Target, an HMA domain-containing protein from Mesonia hippocampi (possibly one domain of it): MIVAIFKTDIVQEKEAQEIVDQLKNKLPAYEINFDLEDCDNILRVYGTSDKTNFVVRFMSNMGFQCVPIL
Starting nanobody (VHH), numbered sequentially along the chain: QVQLQESGGGSVQAGGSLRLSCVASGSTSSIIVEDWYRQAPGKQRELVAGIILGRWTIYGDFVKGRFTISRDNAKNTVYLQMDSLKPEDTAVYYCAAITKTSSGEQYPYWGHGTQVTVSS

The predicted pose of the binder on its target:
Amino acid sequence: MIVAIFKTDIVQEKEAQEIVDQLKNKLPAYEINFDLEDCDNILRVYGTSDKTNFVVRFMSNMGFQCVPIL
Amino acid sequence: QVQLQESGGGSVQAGGSLRLSCVASGSTSSIIVEDWYRQAPGKQRELVAGIILGRWTIYGDFVKGRFTISRDNAKNTVYLQMDSLKPEDTAVYYCAAITKTSSGEQYPYWGHGTQVTVSS
């Protein structure tokens, strides 16, 4: 099990929920959560393998900043 | 290499509060994530809350501001403050931690669980 953590530029809960739903469709067994209360707008992705590169590409294709911090 | 011990579970009436504690010992400097999970009989284990690198907090959708995760760095203790408890919150609550080695390998550790029972 591997956790990947990202700083993002997502500030609205509505956008975060949409991203969570789409990521869960691609990664159905993964836990996917945001912390939007901190200014760093953290995305957590936890599952069976390291999906860091997949998540960065996914977020970039949607037009969002996504920088790994682990 | 990390041992986790939960405490603070028990029985409470709906609308009540409980505070769970999780004390970590062993190689605690390598911990990157600290979580609370819960599991009701016949259901899958689900994330309640987590702390990332001792700083960022995340919550399961069902929490809706009723629970708060925090930690006391001096005591290596993570807390789950549970307010406005509902019968649906009845479960065994597990403390979990993820460590990361200098080579980048990650390892999960689990506590034994503490029972929370909320009666109407």
């Amino acid at each position: 099990m591997i956790v990947a953590i990202f700083k993002t530029d997502i500030v609205q809960e509505k956008e975060a929920q949409e991203i969570v739903d789409q990521l869960k469709n691609k990664l159905p067994a993964y836990e996917i959560n945001f912390d939007l209360e901190d200014c760093d707008n953290i995305l957590r992705v936890y599952g069976t393998s390291d999906k860091t590169n997949f998540v960065v590409r996914f977020m970039s294709n949607m037009g969002f900043q996504c920088v790994p911090i682990l | 290499q990390v041992q986790l011990q939960e405490s603070g579970g028990g029985s409470v009436q709906a609308g009540g509060s409980l505070r769970l504690s999780c004390v970590a010992s062993g190689s605690t400097s390598s911990i990157i994530v600290e979580d609370w999970y819960r599991q009701a009989p016949g259901k899958q284990r689900e994330l309640v809350a987590g702390i990332i690198l001792g700083r960022w907090t995340i919550y399961g959708d069902f929490v809706k501001g009723r629970f708060t995760i925090s930690r006391d760095n001096a005591k290596n203790t993570v807390y789950l403050q549970m307010d406005s408890l509902k019968p649906e919150d009845t479960a065994v609550y597990y403390c979990a931690a993820i460590t990361k080695t200098s080579s980048g390998e990650q390892y999960p550790y689990w506590g034994h669980g503490t029972q929370v029972t909320v009666s109407s």
Every structure and every binding outcome below is computed by a structure prediction model that scores the interface; none is measured.

True or false: the p.Arg55Asn variant, changed in CDR2, would outperform the baseline, here the starting nanobody, in binding the target?

Prediction: False, it would underperform. In the baseline, Arg55 forms salt bridges with the target's Asp38 and Asp40. Asn55 keeps no lasting contact with the target, and neighboring Trp56 loses its hydrogen bond to Asp38. The likely reason is charge: Asn is neutral and cannot replace Arg opposite two acids. The starting nanobody remains the baseline.

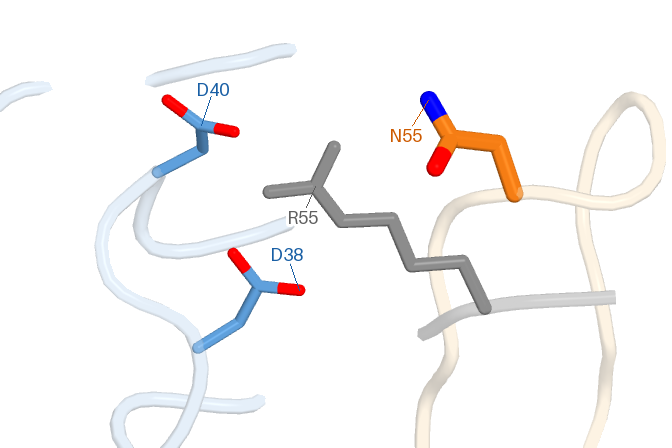
Close-up of p.Arg55Asn, with the old side chain in gray, the new one in orange, and the target's Asp38 and Asp40 in blue. The close-ups each come from a single predicted structure, whose polar contacts are dashed; the text goes by what most predictions agree on, which may be fewer bonds.

Does p.Thr57Tyr/Gln106Met, one mutation in CDR2 and one in CDR3, improve binding to the target?

Prediction: No, it makes binding worse. Thr57 starts with a hydrogen bond from its backbone to the target's Asp35; Tyr57 has only slight contact there. Gln106 lies against the target's Ile2 and Val3, and its side chain hydrogen-bonds to Val3's backbone. Met106 still covers both residues but loses that bond, plausibly because its side chain is much less polar. The Arg55 salt bridge to Asp40 also disappears. The two mutations are not separated here, so neither can be blamed alone, and the baseline is unchanged.

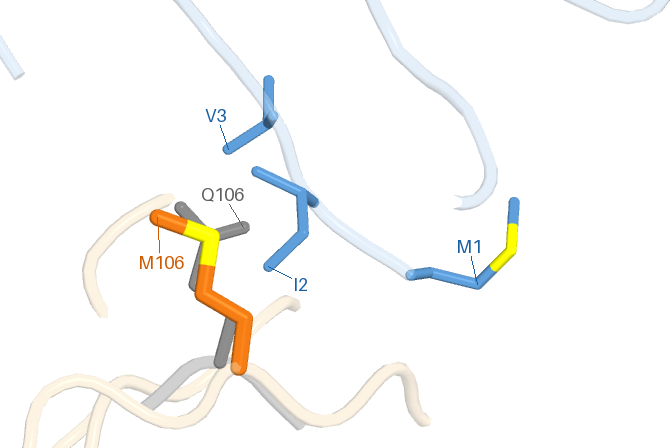
Close-up of p.Gln106Met beside the target's Met1, Ile2 and Val3.

My supervisor asked me to check this, so I would be grateful for your help: is the nanobody with p.Thr57Lys/Ser102Ala, in CDR2 and CDR3, a better binder than the baseline?

Prediction: Yes, it's the better binder. The contacts hardly show why. Residue 57 keeps its backbone hydrogen bond to the target's Asp35, and residue 102 has no lasting contact before or after. One inference is that the positive charge of Lys57 suits the acidic surface around Asp35, but the mutations arrive together, so the credit stays shared. This double variant becomes the new baseline.

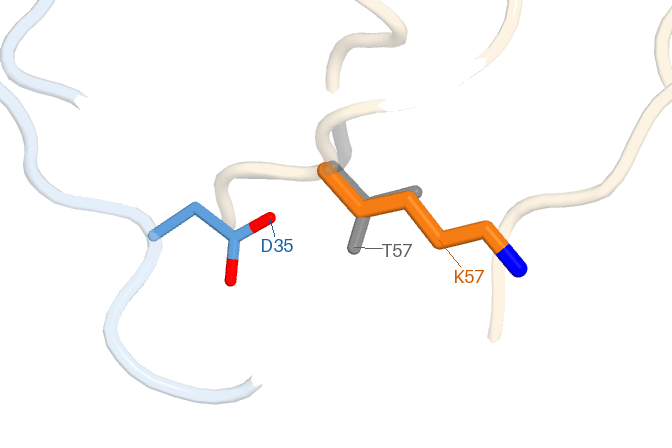
Close-up of p.Thr57Lys beside the target's Asp35.

Could you please describe how the p.Trp56Tyr/Pro108Glu variant, changed in CDR2 and CDR3, fares against the target compared with the baseline?

Prediction: It fares about equally. Trp56 covers the target's Asp35, Asp38, Asp40, Ile42 and Ile69, with hydrogen bonds to Asp38 and Asp40. Tyr56 gives up Ile69 and the bond to Asp38, perhaps because it is smaller. Meanwhile Pro108, which has only a slight contact with the target's Tyr46, becomes a Glu that rests on Met1 and hydrogen-bonds to Tyr46. Losses and gains may offset each other. The baseline stays as it is.

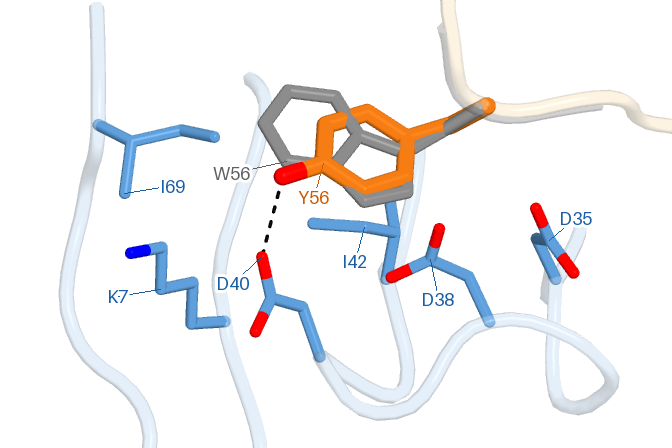
Close-up of p.Trp56Tyr with the target's Lys7, Asp35, Asp38, Asp40, Ile42 and Ile69.

True or false: the p.Ile52Leu/Lys57Leu variant, with both mutations in CDR2, would outperform the baseline in binding the target?

Prediction: False, it would underperform. Leu52 keeps the contacts of Ile52 with the target's Ile5 and Arg44. Leu57, however, loses the backbone hydrogen bond to Asp35, and Arg55 loses its salt bridge to Asp38. Binder residue Leu53 shifts from the target's Leu70 toward Ile5 and Ile69. An uncharged, greasy Leu57 probably suits the acidic neighborhood less well than Lys, though the pair does not isolate that effect. The baseline holds.

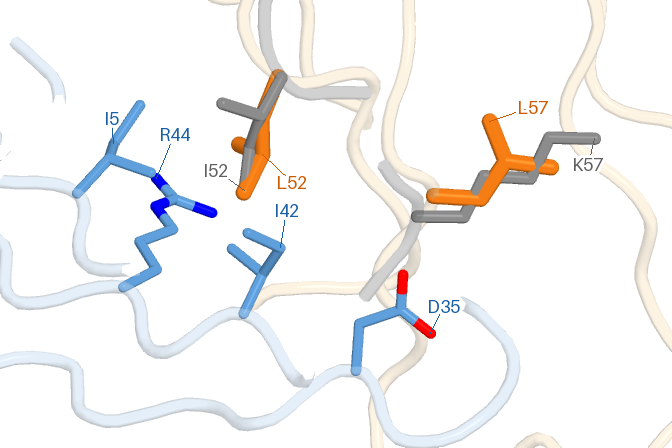
Close-up of p.Ile52Leu/Lys57Leu with the target's Ile5, Asp35, Ile42 and Arg44.

Does p.Pro108Glu alone, in CDR3, improve binding to the target?

Prediction: No, it's roughly neutral. Pro108 has only a faint contact with the target's Tyr46, whereas Glu108 hydrogen-bonds to it. Glu offers a polar side chain that Pro lacks, but this one added bond does not appear to shift the predicted binding. The baseline is still the Lys57/Ala102 design.

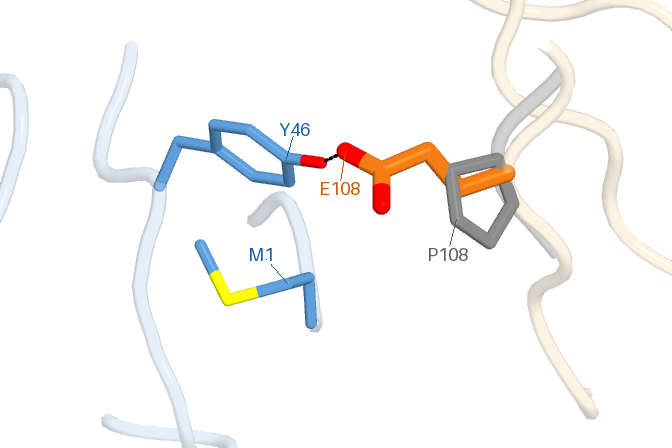
Close-up of p.Pro108Glu beside the target's Met1 and Tyr46.

My supervisor has another one to check: is the version with p.Lys57Tyr/Ile58Leu, two adjacent CDR2 mutations, a better binder than the baseline?

Prediction: No, it's a much poorer binder. Tyr57 loses the backbone hydrogen bond to the target's Asp35. Ile58 sits against Asn33, Phe34, Asp35 and Arg44, while Leu58 touches only Asp35 and Ile42. Nearby, Val33 leaves the target's Val3 and Arg55 loses its salt bridge to Asp38. A new salt bridge from the binder's Arg45 to the target's Glu31 does not compensate. The differently branched Leu may fill this site poorly, but this round cannot divide the blame. The baseline is kept.

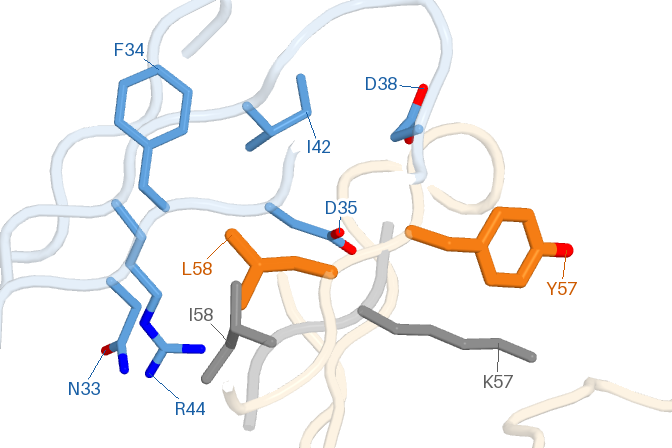
Close-up of p.Lys57Tyr/Ile58Leu with the target's Asn33, Phe34, Asp35, Asp38, Ile42 and Arg44.

How does the p.Lys57Thr/Ile58Met variant, changed at the same two CDR2 positions, fare against the target compared with the baseline?

Prediction: It fares far worse. The contacts do not explain this. Thr57 keeps the backbone hydrogen bond to the target's Asp35, and Met58 keeps all the neighbors of Ile58 while adding Ile42. Met is more flexible than Ile, which may cost something on binding, but losing the Lys57 charge could matter too. The baseline does not change.

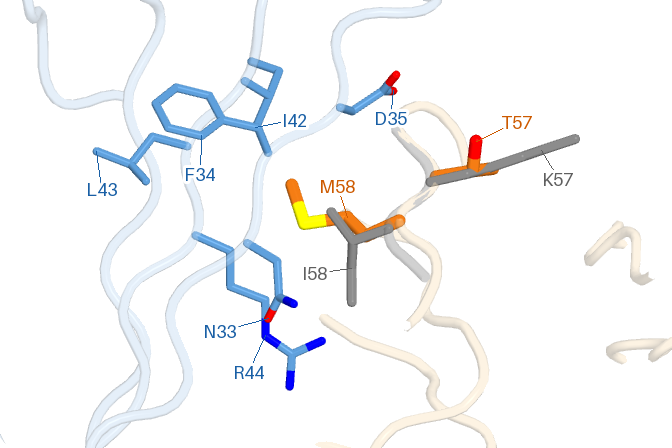
Close-up of p.Lys57Thr/Ile58Met with the target's Asn33, Phe34, Asp35, Ile42, Leu43 and Arg44.

True or false: the p.Ile58Leu variant, with this single CDR2 mutation, would outperform the baseline in binding the target?

Prediction: False, it would underperform by a wide margin. Leu58 again loses the target's Asn33, Phe34 and Arg44, keeping Asp35 and gaining Ile42. The Val33 contact with Val3 and the Arg55 salt bridge to Asp38 go as well. So this mutation is enough by itself for a large predicted loss, even with Lys57 in place. The change in side-chain shape is the likely cause, since Ile and Leu are equally greasy and similar in size. The baseline stands.

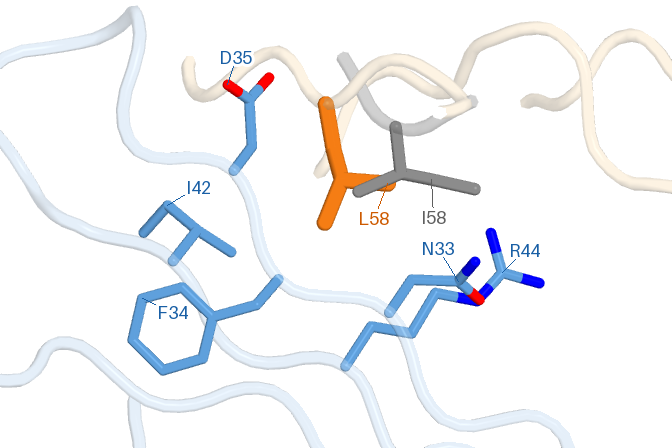
Close-up of p.Ile58Leu with the target's Asn33, Phe34, Asp35, Ile42 and Arg44.

Does p.Val33Thr/Pro108Glu, pairing a CDR1 mutation with one in CDR3, improve binding to the target?

Prediction: Yes. Thr33 still touches the target's Val3, as Val33 does, and Ile32 now reaches Val3 too. Glu108 rests on Met1 and Tyr46 and hydrogen-bonds to Tyr46. Some contacts go: the binder's Asp35 loses its salt bridge to Arg44, and Gln106 no longer rests on Val3. Since p.Pro108Glu alone is neutral on this same baseline, the gain probably needs Thr33, whose polarity may suit the edge of the interface; Thr33 alone is untested. Both mutations enter the new baseline.

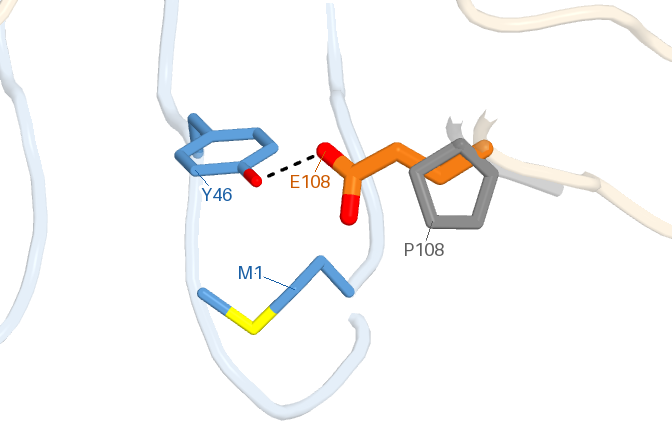
Close-up of p.Pro108Glu beside the target's Met1 and Tyr46.

One more for my supervisor, with thanks: is the version with p.Asp35Tyr/Glu108Gly, in CDR1 and CDR3, a better binder than the baseline?

Prediction: No, it's a far poorer binder. The model cannot place this variant on the target with confidence, so its new contacts cannot be read. In the baseline, the binder's Asp35 only grazes the target's Arg44, while Glu108 contacts Met1 and Tyr46. The swap puts a bulky aromatic ring where a small acid was and removes Glu108's side chain entirely. Either could contribute, and the round does not say which. The baseline is retained.

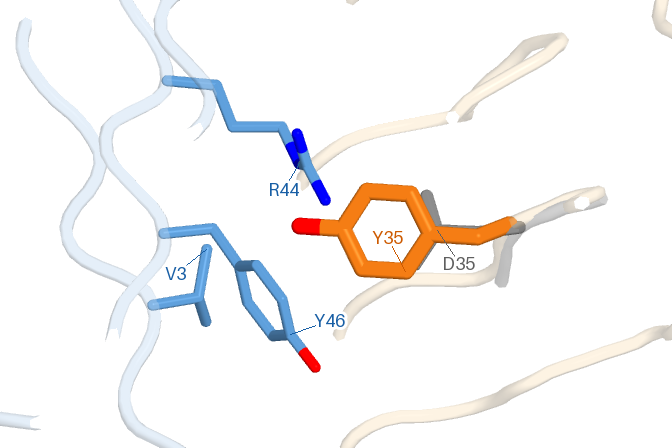
Close-up of p.Asp35Tyr, laid onto the earlier design's pose, with the target's Val3, Arg44 and Tyr46.

Could you describe briefly how the p.Thr33Glu/Ile98Tyr variant, changed in CDR1 and CDR3, fares against the target compared with the baseline?

Prediction: It fares worse. Glu33 trades the target's Val3 for a salt bridge with Arg44, and the binder's Asp35 regains one there too. Tyr98 still touches Val3 and Tyr46, as Ile98 does, but Glu108 no longer rests on Tyr46. Added charge pairing evidently does not guarantee a better prediction. Perhaps the larger, more polar Tyr98 suits this greasy spot less well, though two mutations are in play. The baseline remains.

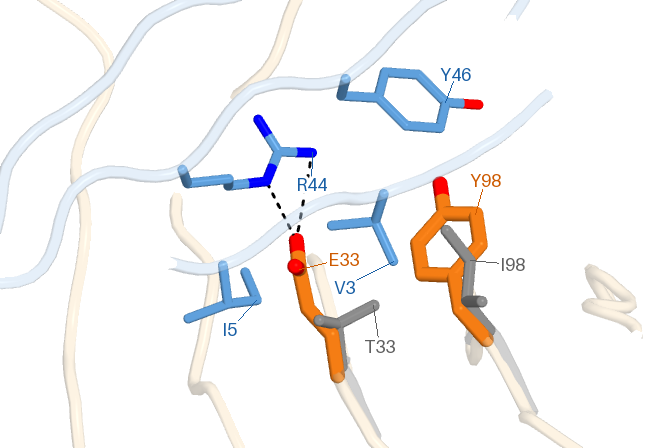
Close-up of p.Thr33Glu/Ile98Tyr with the target's Val3, Ile5, Arg44 and Tyr46.

True or false: the p.Trp56Tyr variant, with this CDR2 mutation now on its own, would outperform the baseline in binding the target?

Prediction: True, it would outperform it. Yet the contact list shrinks: Tyr56 keeps the target's Asp35, Asp38, Asp40 and Ile42 and the hydrogen bond to Asp40, but gives up Ile69 and the bond to Asp38. The contacts therefore do not explain the gain. Tyr does keep an aromatic ring and a polar group beside the acids, which may be enough here. The earlier tie, with Glu108 but without Thr33, suggests that the benefit depends on context. Tyr56 joins the baseline.

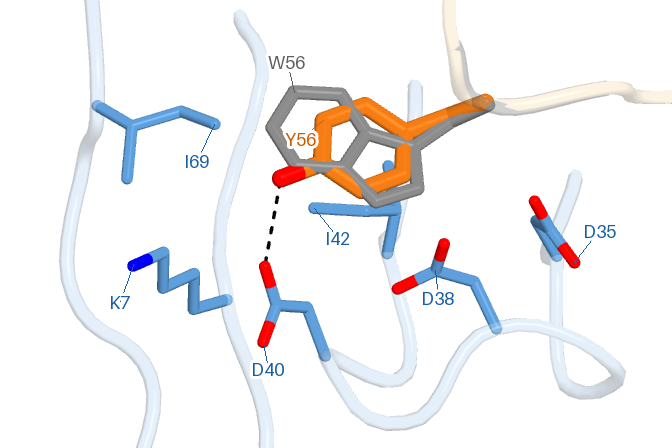
Close-up of p.Trp56Tyr with the target's Lys7, Asp35, Asp38, Asp40, Ile42 and Ile69.

Does p.Ile98Tyr by itself, in CDR3, improve binding to the target?

Prediction: No, it makes binding worse. Ile98 bridges the target's Val3 and Tyr46. Tyr98 adds a hydrogen bond to Tyr46 but loses Val3, and Glu108 again stops resting on Tyr46. As before, a bigger and more polar side chain is the plausible problem, and this time no second mutation shares the blame. The baseline keeps Ile98.

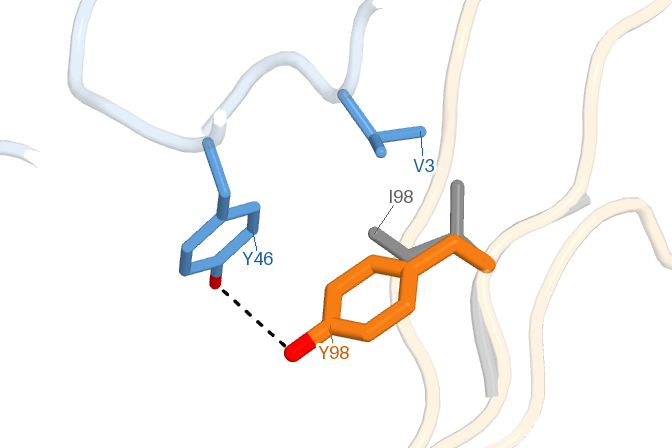
Close-up of p.Ile98Tyr beside the target's Val3 and Tyr46.

For my supervisor again: is the version with p.Gln106Trp/Glu108Phe, both in CDR3, a better binder than the baseline?

Prediction: No, it's a far poorer binder. Trp106 covers the target's Ile2 and Val3 but lacks Gln106's side-chain hydrogen bond to the backbone of Val3. Phe108 still rests on Tyr46 but loses Met1 and the hydrogen bond to Tyr46. Two large aromatic rings replace two polar side chains, so lost polarity and added bulk may both matter. The mutations are not separated, and the baseline stays put.

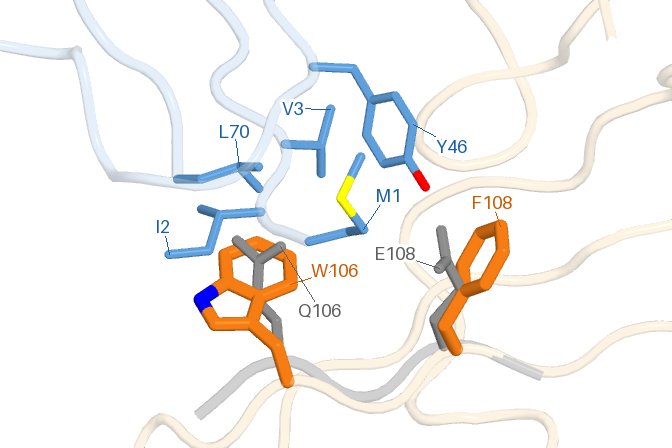
Close-up of p.Gln106Trp/Glu108Phe with the target's Met1, Ile2, Val3, Tyr46 and Leu70.

How does the p.Lys100Ala variant, changed in CDR3, fare against the target compared with the baseline?

Prediction: It fares about equally. Lys100 only skims the target's Leu70, and Ala100 has no lasting contact at all. Leu53 also leaves Leu70, and Glu108 stops resting on Tyr46, without a visible penalty. A side chain with so little contact probably has little to lose. The baseline keeps Lys100.

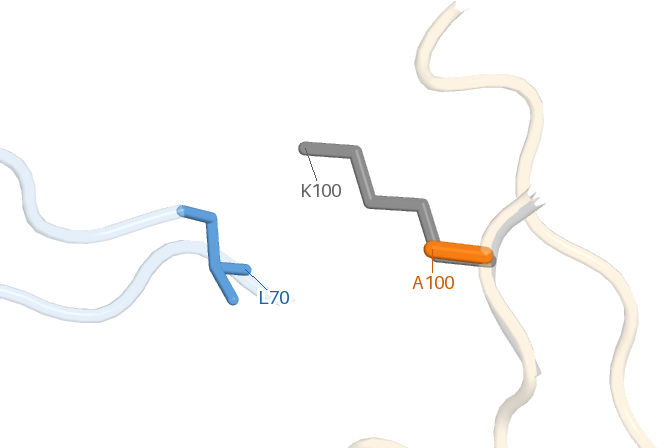
Close-up of p.Lys100Ala beside the target's Leu70.

True or false: the p.Ile58Tyr variant, changed in CDR2, would outperform the baseline in binding the target?

Prediction: False, the two would tie. Tyr58 gives up the target's Phe34 and Asp35 but keeps Asn33 and Arg44, and adds a hydrogen bond to Arg44. That polar contact may offset what is lost, including the contact between Ile52 and Arg44. The baseline goes forward unchanged.

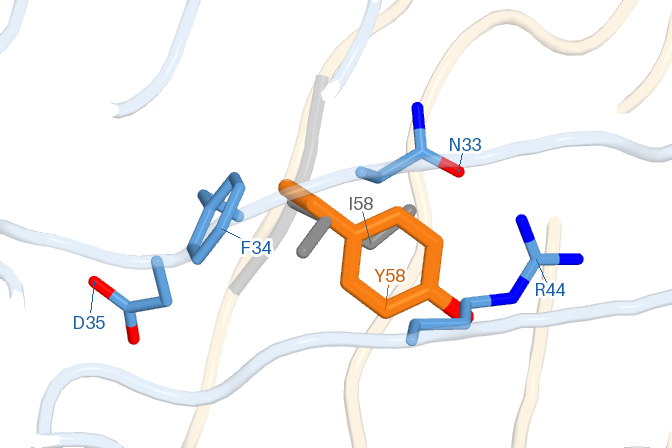
Close-up of p.Ile58Tyr with the target's Asn33, Phe34, Asp35 and Arg44.

The overall best is therefore the baseline carrying p.Val33Thr/Trp56Tyr/Thr57Lys/Ser102Ala/Pro108Glu. It is predicted to bind far better than the starting nanobody, with a confidently modelled interface.
Final nanobody: QVQLQESGGGSVQAGGSLRLSCVASGSTSSIITEDWYRQAPGKQRELVAGIILGRYKIYGDFVKGRFTISRDNAKNTVYLQMDSLKPEDTAVYYCAAITKTASGEQYEYWGHGTQVTVSS

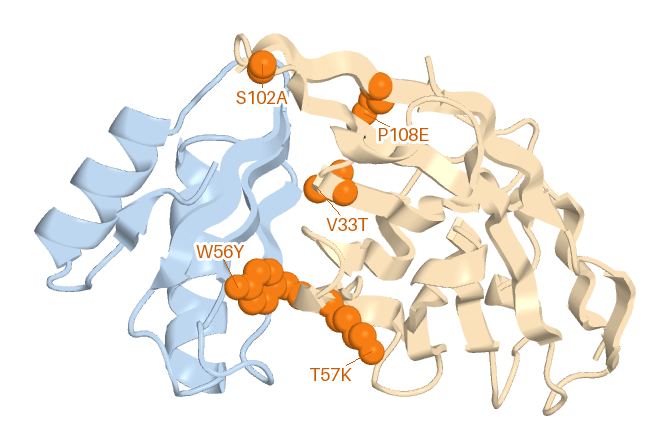
The whole final complex, target in pale blue and binder in pale orange, with the side chains that differ from the start as orange spheres.

What does this target want from a binder? At its acidic patch, Asp35, Asp38 and Asp40, the predictions favor Arg at 55, where neutral Asn does worse. They favor Lys at 57, though every test there includes a second mutation, and an aromatic side chain with a polar group at 56, where Tyr ties or beats Trp depending on context. Beside Asn33 and Arg44, they favor Ile at 58, with Tyr an equal alternative; Leu is best avoided, and probably Met.

Along the target's Val3 and Tyr46, the predictions favor a compact, greasy Ile at 98 over Tyr. Thr at 33 looks helpful, but only in company with Glu108, which is neutral alone. Gln at 106 appears worth keeping for its bond to Val3's backbone, since both variants that lose it do worse, each alongside another mutation. Position 100 seems tolerant. Above all, counting contacts is a poor guide here: the predictions favor side chains whose charge, size and polarity suit their surroundings, even when the contact list gets shorter.